Interviewer: The target is a MarR family transcriptional regulator from Burkholderiales: MTTQPEKNSAYLKFLNLVKALREMPTFPVMDATEERLLHHLESAWMAGKQVTVLEAMQLDAETSPATVHRRLKTLRKKGLITLTVDESDNRVKYVSATALATEYFAQLNNALIAATKGT

The starting minibinder is: GISAKLRRKLAKLEREWEKVARPADAKFDRLMKSGKSTKAEQLAALRRIELIDDEYEVKEDRLIAAD

Structure prediction before any mutation:
Amino acid sequence: MTTQPEKNSAYLKFLNLVKALREMPTFPVMDATEERLLHHLESAWMAGKQVTVLEAMQLDAETSPATVHRRLKTLRKKGLITLTVDESDNRVKYVSATALATEYFAQLNNALIAATKGT
Amino acid sequence: GISAKLRRKLAKLEREWEKVARPADAKFDRLMKSGKSTKAEQLAALRRIELIDDEYEVKEDRLIAAD
Repeated sequence: MTTQPEKNSAYLKFLNLVKALREMPTFPVMDATEERLLHHLESAWMAGKQVTVLEAMQLDAETSPATVHRRLKTLRKKGLITLTVDESDNRVKYVSATALATEYFAQLNNALIAATKGT
Repeated sequence: GISAKLRRKLAKLEREWEKVARPADAKFDRLMKSGKSTKAEQLAALRRIELIDDEYEVKEDRLIAAD
């Protein structure tokens, strides 16, 4: 059975839109580990979780906790996350999305919608 | 654009950092993967990594500023 090019074009359109998004000067360049970590964080945040730095260390099973910690630092320097200290225990820090990260994920969602609607 | 002299100093600093950071990383990784470590032990090991990295960032910044 021969598939129609149109079915593959929606997927390719999405991939091209994401590539264009990541090349915008608005968004910082991320390495593969940073990107996976940010997406793991988004998944936890969308599930309503408040994520500590220690909990973030275990979100990506394929990356050592020490490496993840350093990528949290670079994500923060790139303006994609912020850290807040727990009011009752200053050793505990929470990882939150910045407005930049929120916009990044909103644009990814918009790209998916645009690619699938075809209008 | 950085000078060759600065590049050599930064490379030396990075090697010094790696010698101190590698065992701290290994300890932290072991504690995080252990089912028996306490949260206090994990936080202390993480703080050690943070202090190492912060110290070398200051040294790096001073080298760049002096060049």

All structures and binding effects discussed here are predicted by computer, with none measured in a laboratory.

The first step puts tyrosine in place of Leu43 and arginine in place of Glu57, both on the binder's second helix. What happens?

Designer: Predicted affinity stays about level, so the starting design remains the template, the best design so far. Leu43 touches the target's Leu54, while tyrosine also reaches its Arg91 and Val92. Arginine, however, gives up Glu57's salt bridges to the target's Lys73 and Lys77. A gain and a loss may be cancelling.

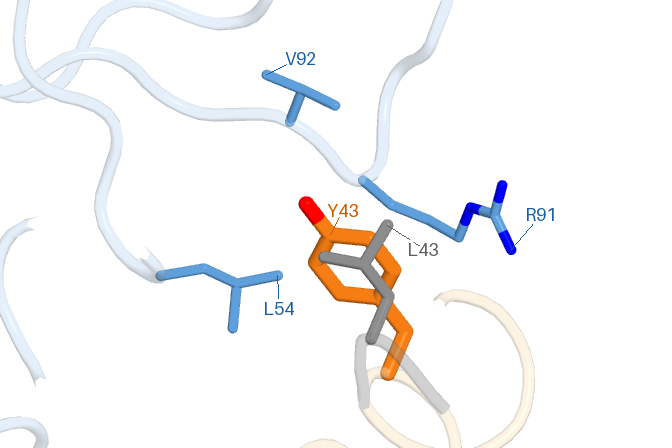
Tyrosine (orange) in place of Leu43 (gray), with the target's Leu54, Arg91 and Val92 in blue. Each close-up shows one of several predicted models, with close polar atoms joined by dashes; the description keeps to bonds found in a majority of the models.

Interviewer: What about asparagine in place of Ala21 on the first helix, with arginine in place of Lys39 on the second?

Designer: That is expected to be a weaker binder. Position 21 only grazes the target's Arg70 either way, and arginine largely loses lysine's contact with the target's Leu54. The binder's Met32 also loses a backbone hydrogen bond to the target's Gln58. Neither swap can be blamed alone.

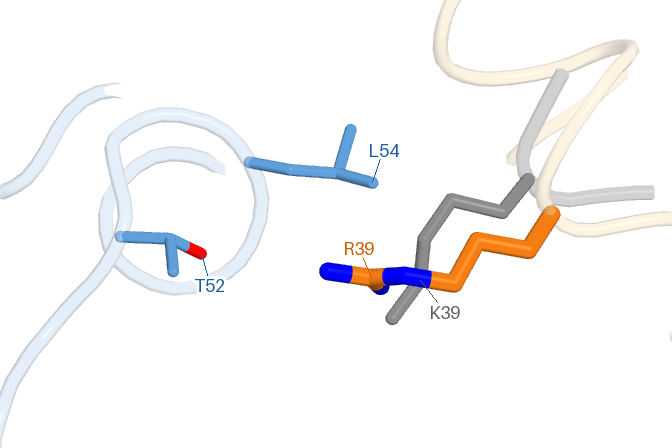
Arginine in place of Lys39, with the target's Thr52 and Leu54.

Interviewer: And tryptophan in place of Asp25, on the first helix?

Designer: Predicted affinity hardly moves, and the template stays. Aspartate touches the target's Ala66 and pairs with its Arg70. Tryptophan forfeits that salt bridge but spreads across the target's Met57, Pro65, Ala66 and His69, which may compensate.

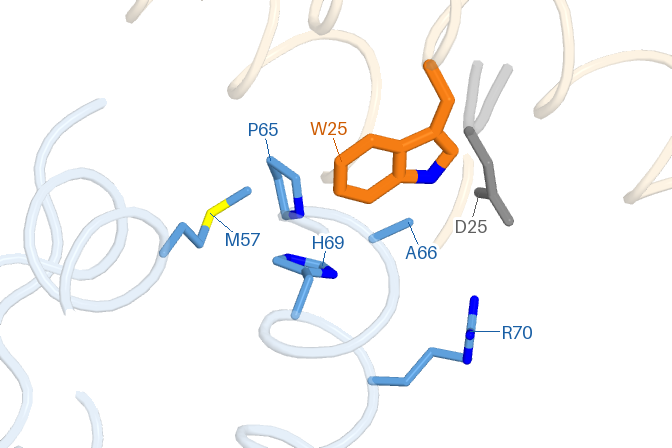
Tryptophan in place of Asp25, with the target's Met57, Pro65, Ala66, His69 and Arg70.

Interviewer: What does asparagine in place of Gln42 do on the second helix?

Designer: It leaves predicted affinity essentially unchanged and is not kept. Both amides rest against the target's Leu54, so a slightly shorter side chain seems tolerable.

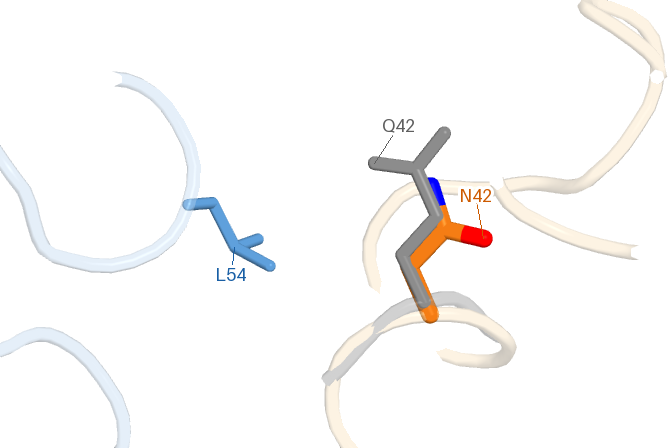
Asparagine in place of Gln42, with the target's Leu54.

Interviewer: Further along that helix, how does tyrosine in place of Glu57 fare?

Designer: Predicted affinity falls. The salt bridges to the target's Lys73 and Lys77 give way to a glancing contact with Lys73. An acid probably suits those lysines better. Arginine loses the same bridges in the first step without a net penalty, but there the accompanying swap may mask the cost.

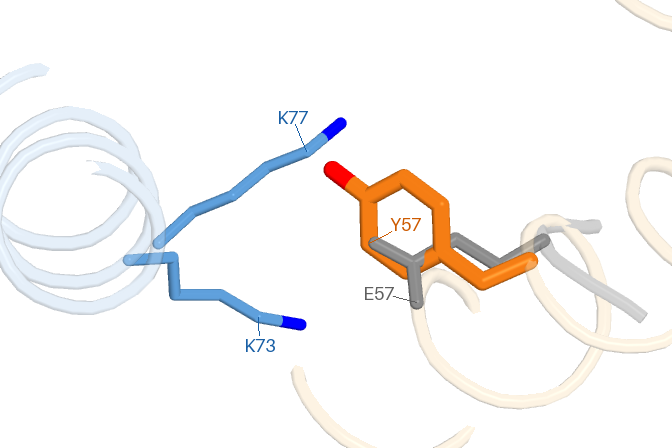
Tyrosine in place of Glu57, with the target's Lys73 and Lys77.

Interviewer: And leucine in place of Glu50, midway along the second helix?

Designer: This is expected to be a much weaker binder. Glutamate lies against the target's His69 and hydrogen bonds to it. Leucine cannot make that bond and only brushes the target's Val53 and Lys93. The binder also shifts, suggesting that the polar contact helps position it.

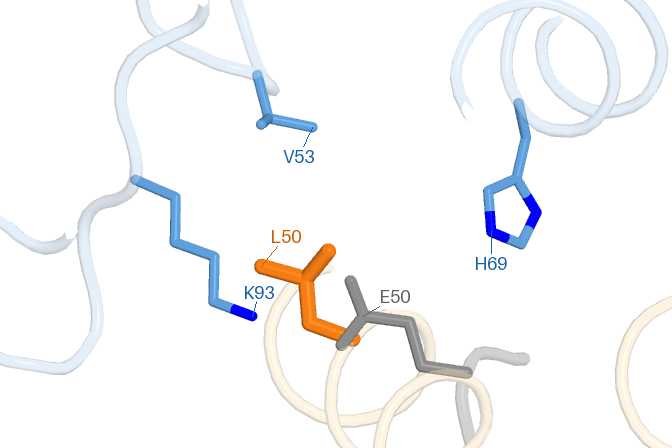
Leucine in place of Glu50, with the target's Val53, His69 and Lys93.

Interviewer: What about proline in place of Ala4, early in the first helix?

Designer: Predicted affinity holds steady, and alanine stays. Neither residue has a lasting contact with the target. Proline often disrupts helices, but is generally easier to accommodate in their first turn.

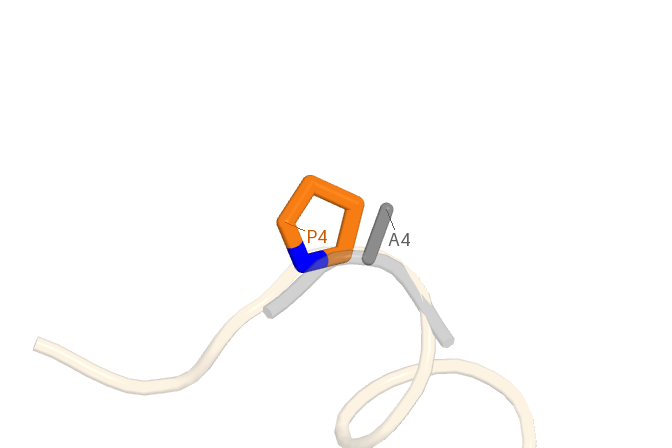
Proline in place of Ala4, with the old binder overlaid on the new pose and no target residue close enough to draw.

Interviewer: This step has a swap on each helix: tyrosine in place of Phe28 and proline in place of Ile49. What follows?

Designer: Predicted affinity falls sharply, and the binder cannot be placed reliably on the target. Phe28 originally nestles among the target's Leu54, Met57, Pro65 and Ala66, while Ile49 makes only marginal contact. A hydroxyl might suit that nonpolar patch poorly, or proline might break the second helix midway. This step cannot separate the two.

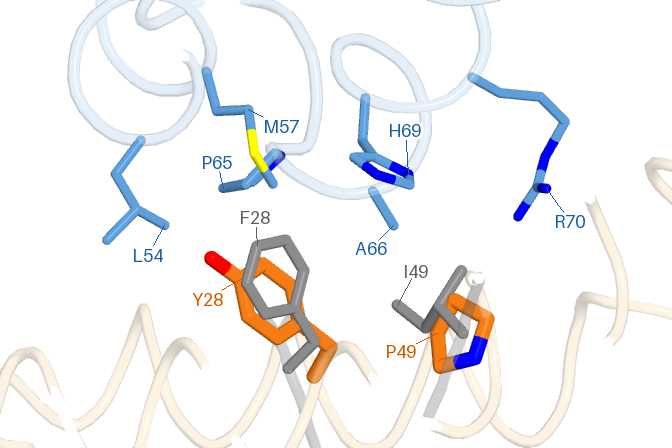
Tyrosine in place of Phe28 and proline in place of Ile49, with the target's Leu54, Met57, Pro65, Ala66, His69 and Arg70.

Interviewer: How about serine in place of Lys39 and arginine in place of Glu50?

Designer: The pair is expected to give a weaker binder. Serine loses the contact with the target's Leu54, and arginine scarcely meets its His69. As with leucine at position 50, the missing hydrogen bond may matter, though serine could contribute.

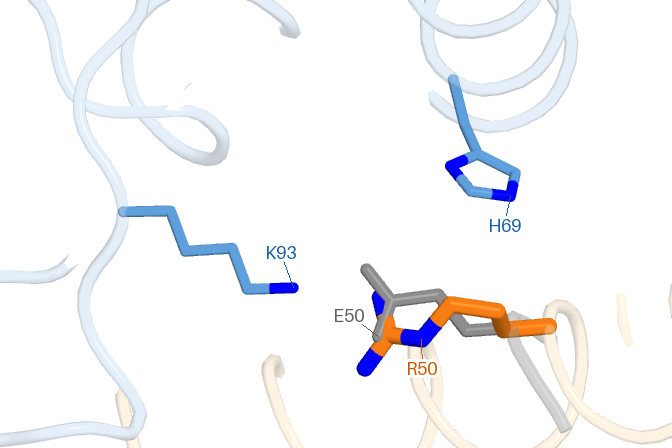
Arginine in place of Glu50, with the target's His69 and Lys93.

Interviewer: And arginine in place of Lys39 with glutamine in place of Asp54, both on the second helix?

Designer: Predicted affinity falls. Neutral glutamine loses aspartate's salt bridge to the target's Lys73, while arginine merely skims the target's Thr52, Leu54 and Val92. The lost charge pair is a plausible cause, but neither swap is isolated.

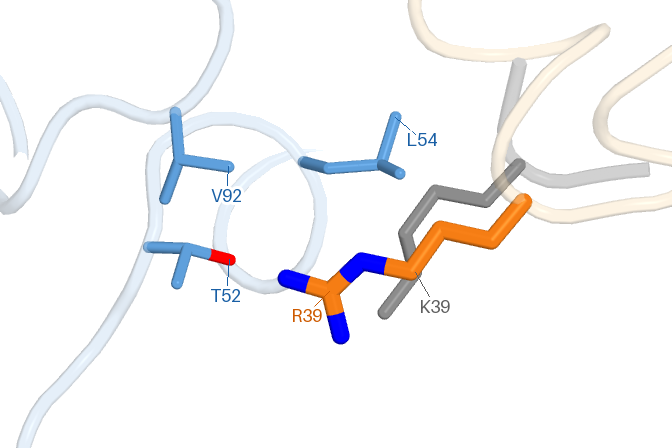
Arginine in place of Lys39, with the target's Thr52, Leu54 and Val92.

Interviewer: What happens with tryptophan in place of Gln42?

Designer: There is a large fall in predicted affinity. Glutamine sits against the target's Leu54, but with tryptophan no dependable binding arrangement emerges, so there are no new contacts to interpret. Since asparagine is tolerated here, the ring may simply be too bulky.

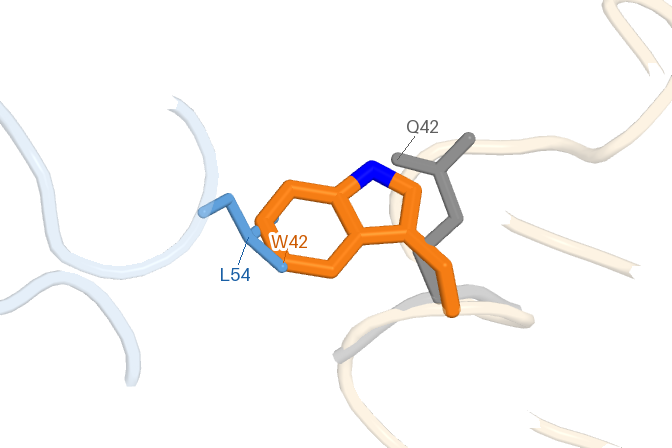
Tryptophan in place of Gln42, overlaid on the earlier design's pose, with the target's Leu54.

Interviewer: One turn along that helix, what about histidine in place of Leu46?

Designer: Predicted affinity rises, and this becomes the template. Leucine touches the target's His69. Histidine keeps that contact, adds a hydrogen bond to it, and reaches the target's Leu54 and Met57. The binder's Ile49 and Asp53 now engage His69 too. A flat ring with polar nitrogens seems to suit a site offering both nonpolar surface and a hydrogen bonding partner.

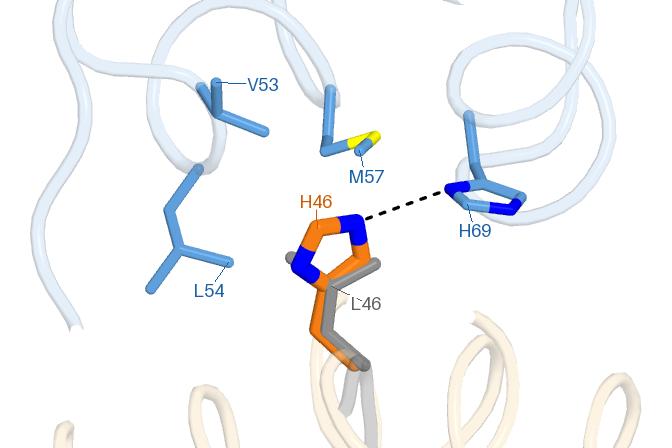
Histidine in place of Leu46, with the target's Val53, Leu54, Met57 and His69.

Interviewer: On that template, what does asparagine in place of Asp25 do?

Designer: It is expected to make a far weaker binder. Asparagine still touches the target's Ala66, but the target's Arg70 loses its salt bridges to both binder positions 25 and 53. Tryptophan also removes this charge, on the earlier template, but supplies extra packing. Asparagine may pay the cost without that compensation.

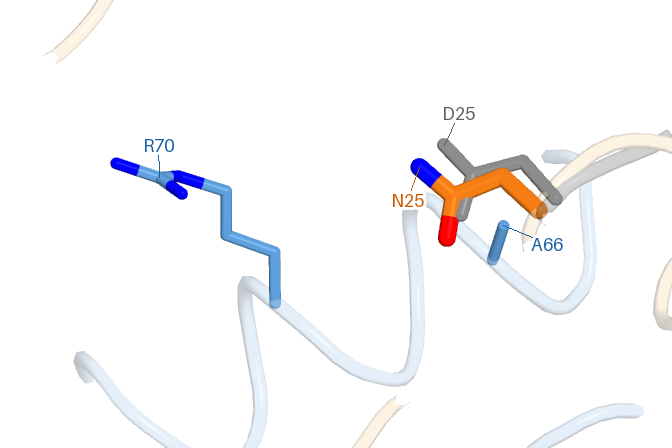
Asparagine in place of Asp25, with the target's Ala66 and Arg70.

Interviewer: And tyrosine in place of Leu43, this time as a single swap?

Designer: This is expected to be a stronger binder, so Tyr43 joins His46 in the template. Both leucine and tyrosine now touch the target's Leu54 and Arg91, so the contacts alone do not explain the gain, though the broader ring may fit them better. The level result in the first step could reflect either the accompanying Arg57 or the absence of His46 from that binder.

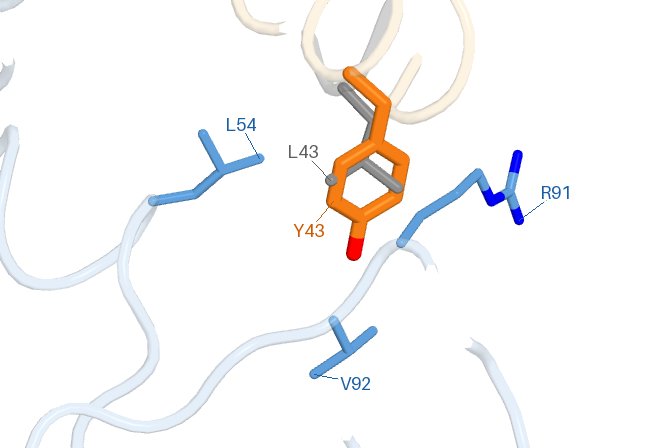
Tyrosine in place of Leu43, with the target's Leu54, Arg91 and Val92.

Interviewer: Back on the first helix, how does asparagine in place of Asp29 fare?

Designer: Predicted affinity is about the same, so aspartate stays. Asparagine retains contact with the target's Pro65 but loses the hydrogen bond to its Ala66 backbone. Meanwhile the binder's Glu14 takes over from Asp25 in pairing with the target's Arg70, and Asp25 bonds to the target's Ser64. These exchanges may balance.

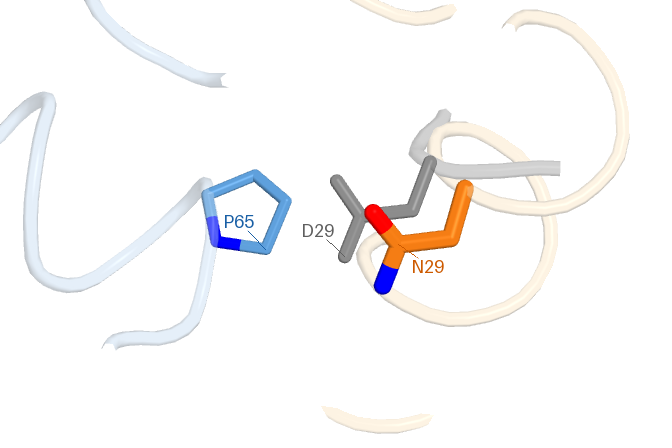
Asparagine in place of Asp29, with the target's Pro65 and the old binder overlaid on the new pose.

Interviewer: What about valine in place of Phe28?

Designer: Predicted affinity falls steeply. Phenylalanine spans the target's Leu54, Met57, Pro65 and Ala66, whereas valine reaches only Pro65. The binder shifts, and its Asp29 loses hold of the target's Pro65 and Ala66. Being nonpolar is apparently not enough here, since reach and shape also seem to matter.

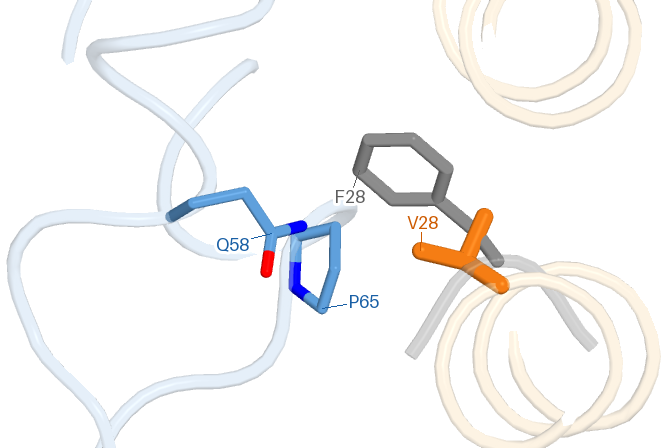
Valine in place of Phe28, with the target's Gln58 and Pro65 and the old binder overlaid on the new pose.

Interviewer: And arginine in place of Trp17 on the first helix, with asparagine in place of Asp53 on the second?

Designer: Predicted affinity rises, and both swaps enter the template. Tryptophan leans on the target's Arg70, while the new arginine hydrogen bonds to the target's Thr67, despite lying near Arg70's like charge. Asparagine gives up aspartate's salt bridge to Arg70, keeps the bond to the target's His69 and adds one to its Ala66 backbone. The binder shifts, and its Glu14 replaces Asp25 as a partner for Arg70. The new hydrogen bonds may outweigh the repulsion, but neither swap earns the credit alone.

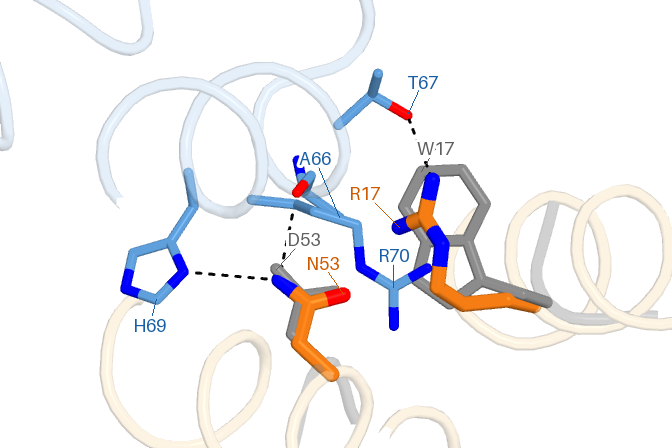
Asparagine in place of Asp53 and arginine in place of Trp17, with the target's Ala66, Thr67, His69 and Arg70 and the old binder overlaid on the new pose.

Interviewer: Which design comes out best overall?

Designer: The one carrying Arg17, Tyr43, His46 and Asn53. It is expected to be a much stronger binder than the start, and its interface is predicted with confidence: GISAKLRRKLAKLEREREKVARPADAKFDRLMKSGKSTKAEQYAAHRRIELINDEYEVKEDRLIAAD

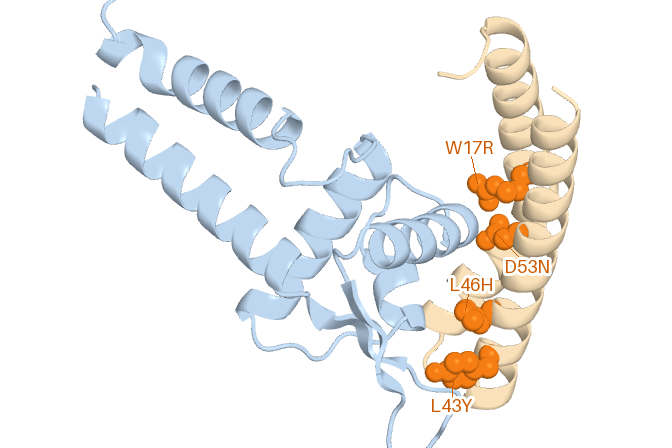
The final complex, with the target pale blue, the binder pale orange and the side chains that differ from the start as orange spheres.

Interviewer: So what does this target want from a binder?

Designer: The predictions favor rings around the target's Leu54: phenylalanine at binder position 28, extending over the target's Met57 and Pro65, tyrosine at 43, reaching its Arg91 and Val92, and histidine at 46, reaching its His69. Beside them they favor polar partners for His69, namely the binder's Glu50 and Asn53, the latter supported only together with Arg17. Acids appear to suit the target's basic residues, with the binder's Glu57 meeting Lys73, and its Glu14 and Glu60 meeting Arg70. Aspartate is also preferred over asparagine at binder position 25, where it ends up bonding to the target's Ser64 and Ala66 backbone.

On the binder, the predictions argue against shrinking Phe28 to valine, putting bulky tryptophan at 42, or trading Glu50 for leucine or Glu57 for tyrosine. Proline at 49 and replacements for Lys39 also call for caution, although they only ever appear alongside other swaps.